The target is a restriction endonuclease from an unclassified Bacillus, or possibly one domain of it.

Target sequence: MKVYKEKQHFYKMDHRSFEYYAAAFLQLTRGLKTHVTKQGRDGGKDIVAYDGKEPIYVEVKHWKGNVGRPAIQKLEGAMSADRVKRGYFITSSGFTKDALEYANKTNITLIDGNELIRHMHL

Starting binder sequence: SEAFRLAKMLALRLIPLMVSIPQAERKKPSKKLEDFQKEAEKLFSETMDNMSNLEVLEKIEAKMIKLKSEFEQ

The two are predicted to dock like this:
């Protein structure tokens, strides 16, 4: 299987394209209704997701390096502030061990580049 | 399912049409390019809304092919 070679295509992908890819992934594999938000000058980058009427927070990190615990904590804080019960953190790369361990104590599901490739393979 | 397979293909093929700007046209996009991208985004949205409807997806595929052909002329 050539999963790791296809991951290089994510790194070359434009950030906006990766956001649409992540939204499609969630809709196709998790049954969520997703919309990519319009980006403003502040760098709008979130996917709006719903499971029925339940809002789901989604964060996308298009980056070669592993995502660390602080990024997970930031998403969790936003969920708590807005009383959103579930979240997804999606990256083109991977997560550190600390990020994985922290997320296991939360309602945030982590999706790495390997998982993205396996389910979007044609 | 055949419908889901087609929907995945359409979504993946439409994404670059919605957002790509050729390196040579870094200035403000032309109206033709903007209309092309807006139509591609509409087709993407319709694909995501109809992922289990093969008949609708086949019509979306035909529209995508026509859209690409018209832009490339």

All structures here, and all verdicts on whether binding improves, weakens or holds, are computed rather than measured.

Q: How does the starting binder fare with Lys8 to Phe and Ile15 to Phe, both in its first helix?

A: The pair is predicted to be deleterious. Lys8 lies against target Leu28 and Leu122 and hydrogen-bonds to the His119 backbone, while Ile15 meets target Ser17, Tyr20 and Tyr21. The mutant cannot be placed reliably. Phenylalanine cannot donate that bond and may crowd either site.

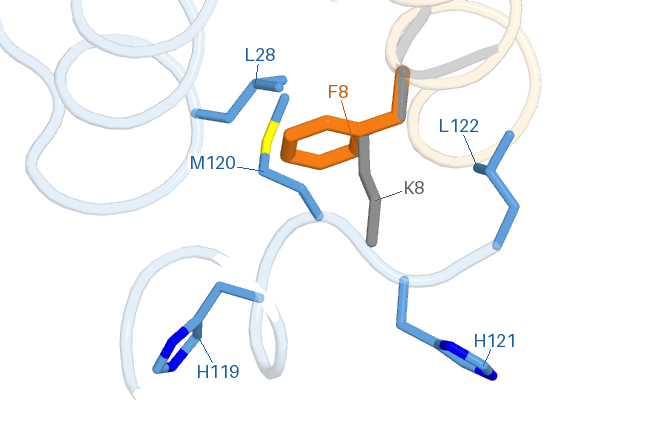
Lys8 to Phe, overlaid near target Leu28, His119 and Leu122, with the old side chain gray, the new one orange and target residues blue. In every panel, a dashed line is a polar contact in that particular model; the text follows the consensus of the predictions, so the two can differ.

Q: What about Arg5 to Asp with Met18 to Trp, in the same helix?

A: This mutant comes out behind in the prediction. Arg5 has no lasting target contact, whereas Met18 rests on target Tyr20. A rigid indole may fit worse than flexible methionine, but the mutant's position is uncertain and the charge reversal could also matter.

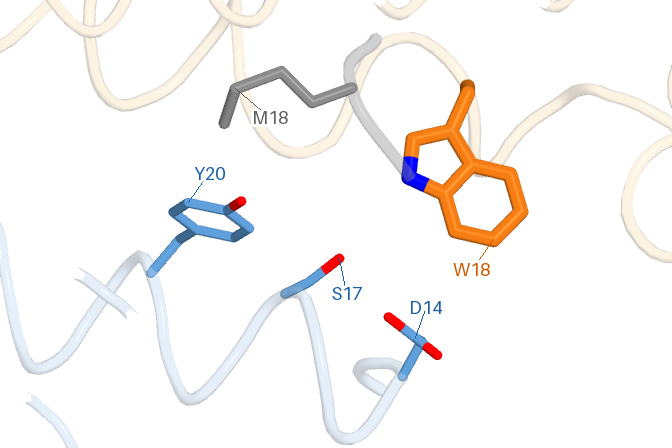
Met18 to Trp, overlaid near target Asp14, Ser17 and Tyr20.

Q: Suppose Ile15 to Phe is combined with Met48 to Ile, in the second helix?

A: The predicted effect is deleterious, with no dependable binding arrangement. Met48 lies along target Ala24 and Gln27, its backbone hydrogen-bonding to Gln27. Shorter, branched isoleucine may not reach as well, or Phe15 may crowd the target's tyrosines.

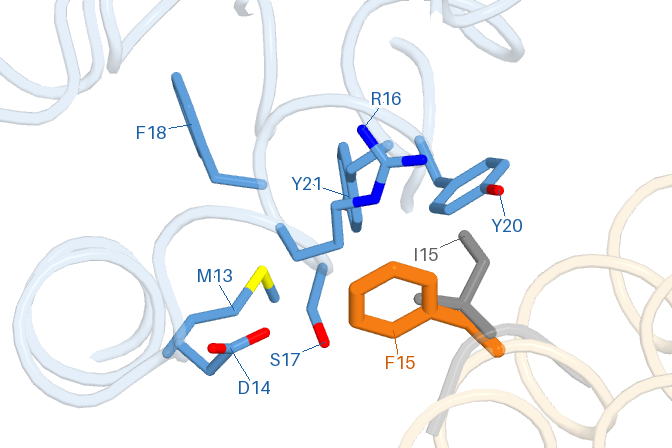
Ile15 to Phe, overlaid near target Ser17, Tyr20 and Tyr21.

Q: What follows from Ile15 to Met with Met18 to Trp?

A: The prediction puts this mutant behind the starting binder, still the current lead. Both original residues touch target Tyr20, and their replacements cannot be located with confidence. Staying hydrophobic is apparently not enough here; shape probably matters too.

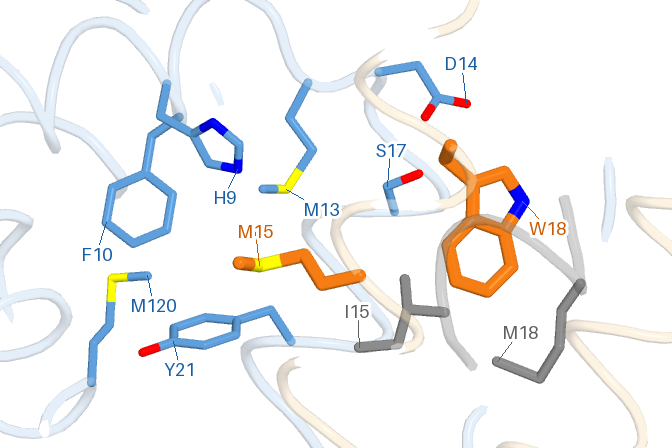
Ile15 to Met and Met18 to Trp, with target Met13, Ser17 and Tyr21.

Q: How do Gln37 to Lys and Phe44 to Tyr, in the second helix, compare?

A: They are predicted to be beneficial, and this mutant becomes the current lead. Tyr44 keeps phenylalanine's contact with target Tyr20 and adds a hydrogen bond to that residue's backbone. Position 37 makes no steady contact either way, so the new hydroxyl is the likelier cause.

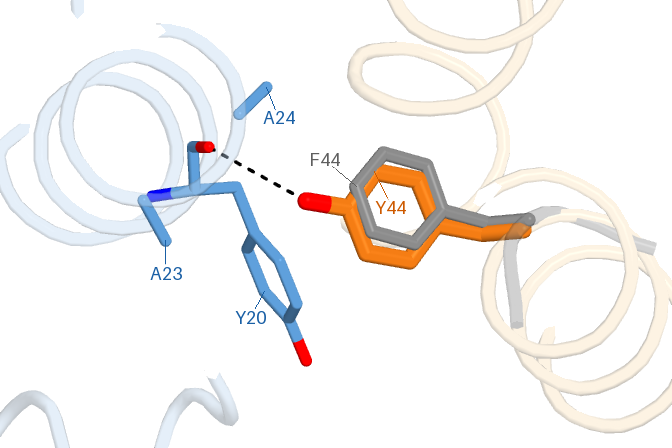
Phe44 to Tyr beside target Tyr20, Ala23 and Ala24.

Q: What happens with Phe4 to Asn, in the first helix, and Tyr44 to Leu?

A: The mutant comes out far behind in the prediction and finds no trustworthy placement. Phe4 only brushes target Leu28, while Tyr44 both leans on and hydrogen-bonds to target Tyr20. Leucine has neither ring nor hydroxyl, plausibly the greater loss.

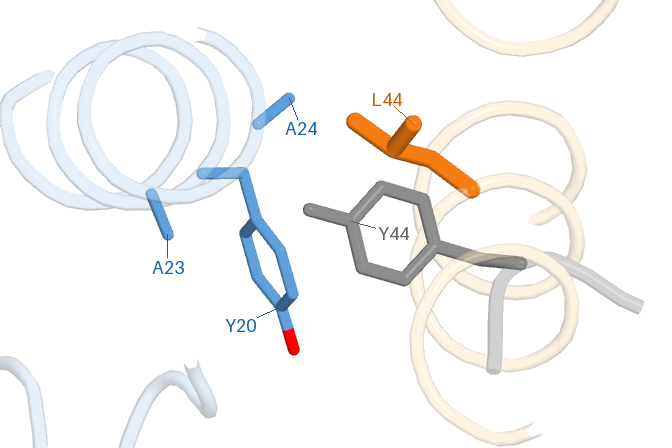
Tyr44 to Leu beside target Tyr20, Ala23 and Ala24.

Q: And with Lys8 to Tyr and Tyr44 to Pro?

A: These are predicted to be strongly deleterious. In the current lead, Lys8 touches target Leu28, Met120 and Leu122 and hydrogen-bonds to the His119 and His121 backbones. Tyrosine may not reproduce this, while proline removes the ring at 44 and probably distorts the helix. How the mutant would sit is unresolved.

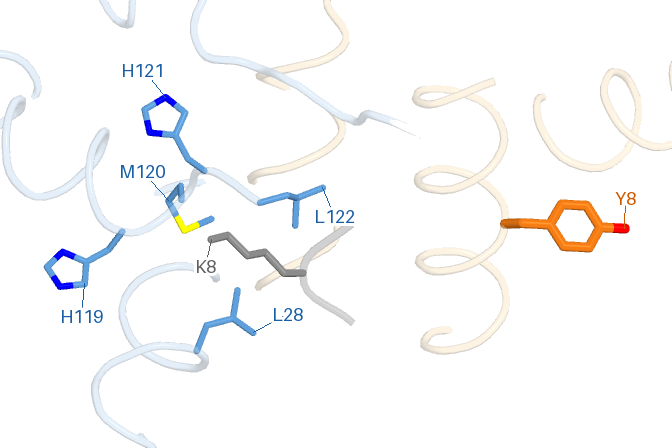
Lys8 to Tyr, overlaid near target Leu28 and His119 through Leu122.

Q: What is the effect of Arg13 to Gly and Val19 to Ala, in the first helix?

A: The pair is predicted to be neutral and is not kept. Neither residue at 13 steadily engages the target. Val19 contacts target Arg16, Ser17 and Tyr20, whereas alanine just grazes Asp14 and Ser17, so valine's bulk seems dispensable.

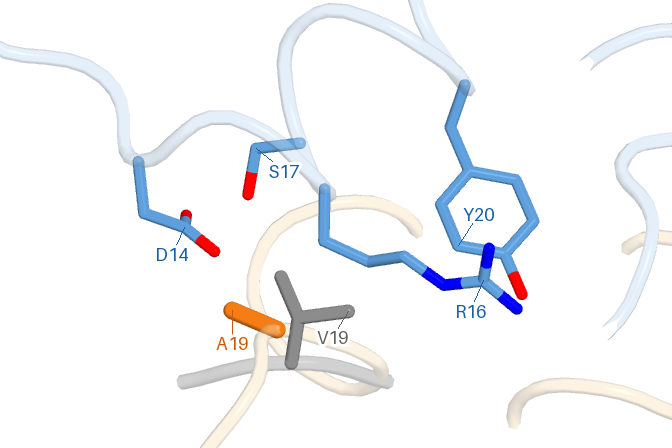
Val19 to Ala near target Asp14, Arg16, Ser17 and Tyr20.

Q: How does Pro22 to Ala, in the first helix, fare with Lys32 to Arg, in the second?

A: This mutant comes out far ahead in the prediction and is now the current lead. Ala22 reaches target Asp14, where proline had no steady contact; position 32 stays unengaged. Binder Glu41 gains a salt bridge to target Arg16 and settles against Tyr20, and binder Tyr44 gains a hydrogen bond to the target's Ala24 backbone. Meanwhile binder Leu12, Ile15 and Val19 lose target Tyr21, Ser17 and Arg16, respectively. Removing proline may let the helix reseat, though neither mutation is tested alone.

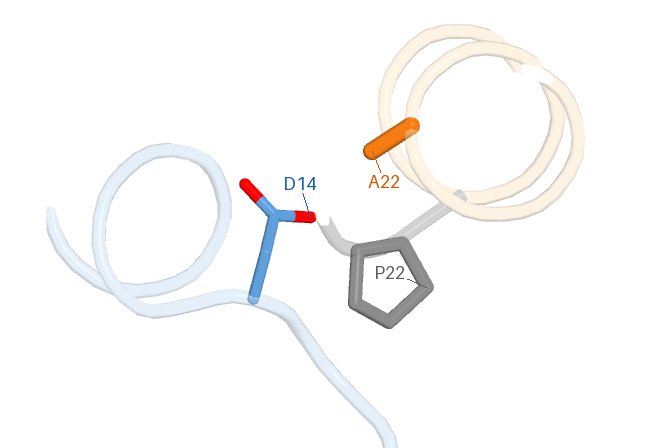
Pro22 to Ala beside target Asp14, with the old binder laid onto the new pose.

Q: What do Leu12 to Met, in the first helix, and Glu41 to Ala, in the second, do?

A: Their predicted effect is strongly deleterious. Met12 keeps leucine's contact with target Met120 and adds Tyr21. Ala41, however, loses the Arg16 salt bridge and the Tyr20 contact, and binder Ala22 leaves target Asp14. The missing charge pair is the likeliest explanation.

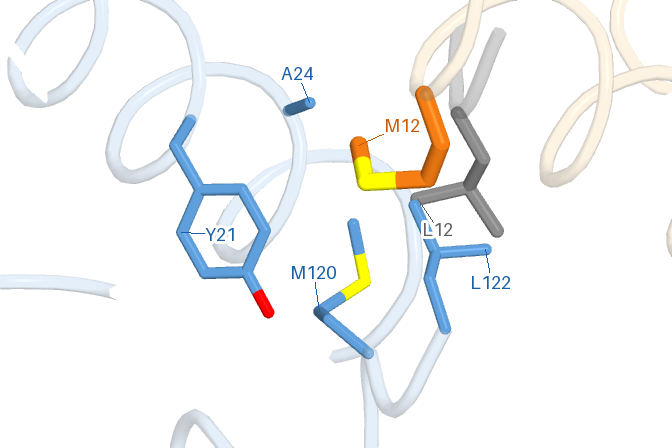
Leu12 to Met among target Tyr21, Ala24, Met120 and Leu122.

Q: Where does Met18 to Trp with Tyr44 to Val land?

A: It comes out far behind in the prediction, without a credible docked position. Valine cannot supply Tyr44's hydrogen bonds to target Tyr20 and Ala24, and probably covers them poorly. Trp18, replacing another Tyr20 contact, may add to the harm.

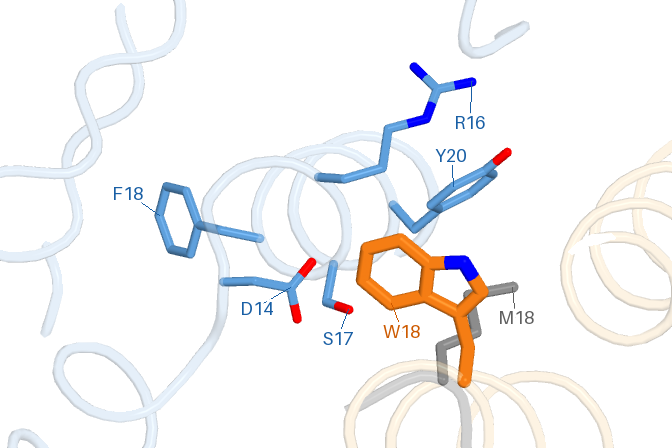
Met18 to Trp, overlaid near target Arg16, Ser17 and Tyr20.

Q: What about Leu12 to Phe with Tyr44 to Phe?

A: The combination is predicted to be deleterious. Phe12 extends leucine's target contacts from Met120 to Tyr21 and Leu28. Phe44 still lies on target Tyr20 and Ala24 but bonds to neither backbone. The hydroxyl appears to matter, although the larger residue at 12 could share the blame.

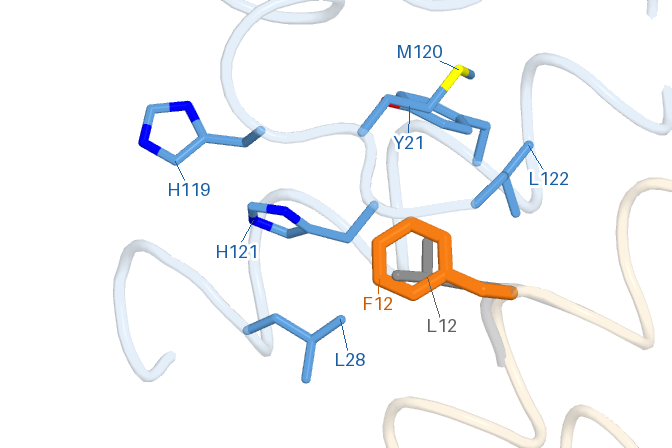
Leu12 to Phe near target Tyr21, Leu28 and Met120.

Q: How do Leu12 to Glu and Pro16 to Ala, both in the first helix, perform?

A: The mutant comes out ahead in the prediction and takes over as the current lead. Glu12 trades target Met120 for His121 and Leu122 and hydrogen-bonds to the His121 backbone. Ala16 lightly touches target Leu122, which proline did not steadily reach, and binder Ile15 gains Leu122 too. The new bond or a more regular helix could be responsible.

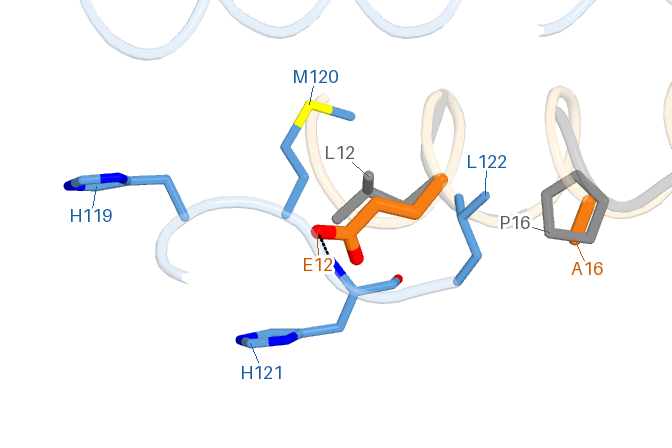
Leu12 to Glu and Pro16 to Ala near target His119 through Leu122.

Q: What comes of Met18 to Phe and Ala22 to Arg?

A: The predicted result is neutral, so the current lead stays. Phe18 adds target Arg16 and Ser17 to the Tyr20 contact, and Arg22 forms a salt bridge with target Asp14. Binder Glu12 also reaches target Met120, and binder Glu41 hydrogen-bonds to target Tyr20. The contacts do not explain why nothing is gained.

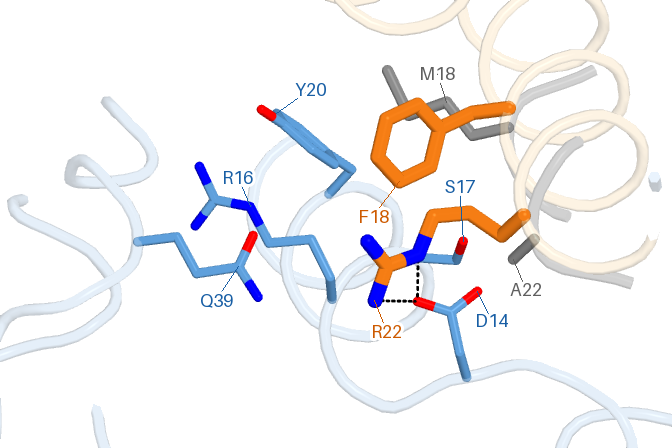
Met18 to Phe and Ala22 to Arg near target Asp14, Arg16, Ser17 and Tyr20.

Q: What if Ala11 to Thr, in the first helix, accompanies Glu41 to Leu?

A: Together they are predicted to be strongly deleterious. Thr11 skims target Leu28 and Met120 as well as alanine's partner, Ala24. Leu41 keeps target Tyr20 but cannot pair with Arg16. Binder Ile15 also loses Tyr20, and Tyr44 its bond to target Ala24. As with Ala41, the lost charge is the probable cause.

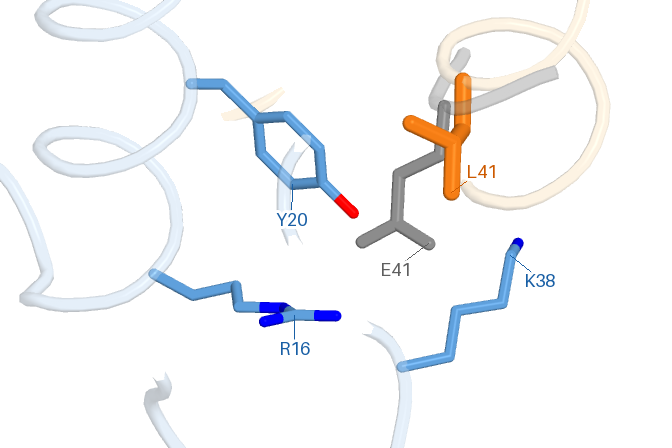
Glu41 to Leu near target Arg16 and Tyr20.

Q: How does Glu12 to Leu with Ala22 to Lys compare?

A: It comes out level in the prediction and is not kept. Leu12 gives up the bond to target His121 and rests on Tyr21, Met120 and Leu122, while Lys22 retains target Asp14. Binder Lys8 gains target Met120 and Met9 gains Leu122, which Ile15 loses. Glu12 thus seems replaceable, hinting that Ala16 contributed to the earlier gain, unless Lys22 masks a loss.

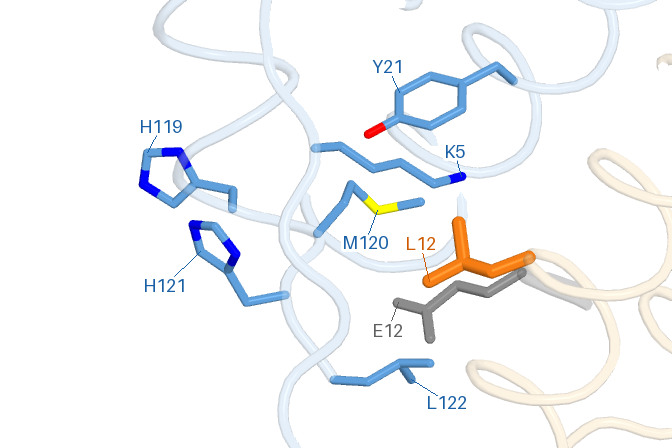
Glu12 to Leu near target Tyr21, Met120, His121 and Leu122.

The best design, far ahead of the start in the prediction and with a confidently modelled interface, carries Leu12 to Glu, Pro16 to Ala, Pro22 to Ala, Lys32 to Arg, Gln37 to Lys and Phe44 to Tyr.

Final sequence: SEAFRLAKMLAERLIALMVSIAQAERKKPSKRLEDFKKEAEKLYSETMDNMSNLEVLEKIEAKMIKLKSEFEQ

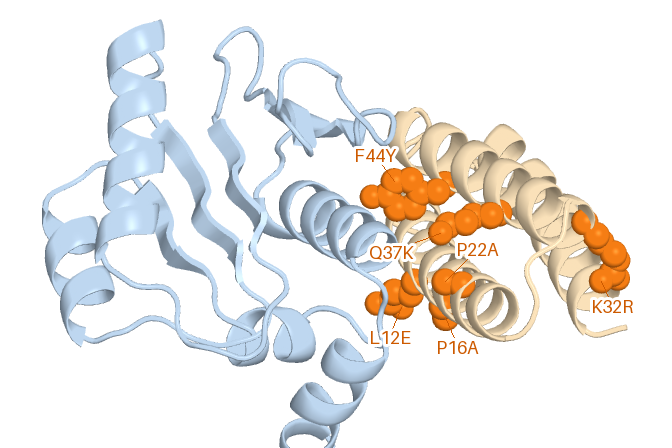
The final complex, with the target pale blue, the binder pale orange and side chains that differ from the start as orange spheres.

The predictions favor a binder that surrounds target Tyr20, with tyrosine at 44 bonding to the Tyr20 and Ala24 backbones, glutamate at 41 pairing with target Arg16, and hydrophobic Ile15 and Met18 alongside. Farther along, binder Phe4 and Lys8 cover target Leu28, Met48 and Met51 meet target Gln27, and Asp49 forms a salt bridge with target Lys33. Alanine is favored over proline at binder positions 16 and 22, while 12, 19 and 22 appear to accept some variety.

The predictions argue against losing the charge at 41 or the ring and hydroxyl at 44. Aromatics at 8, phenylalanine or methionine at 15 and tryptophan at 18 also appear only in mutants that fall behind, though always beside a second mutation.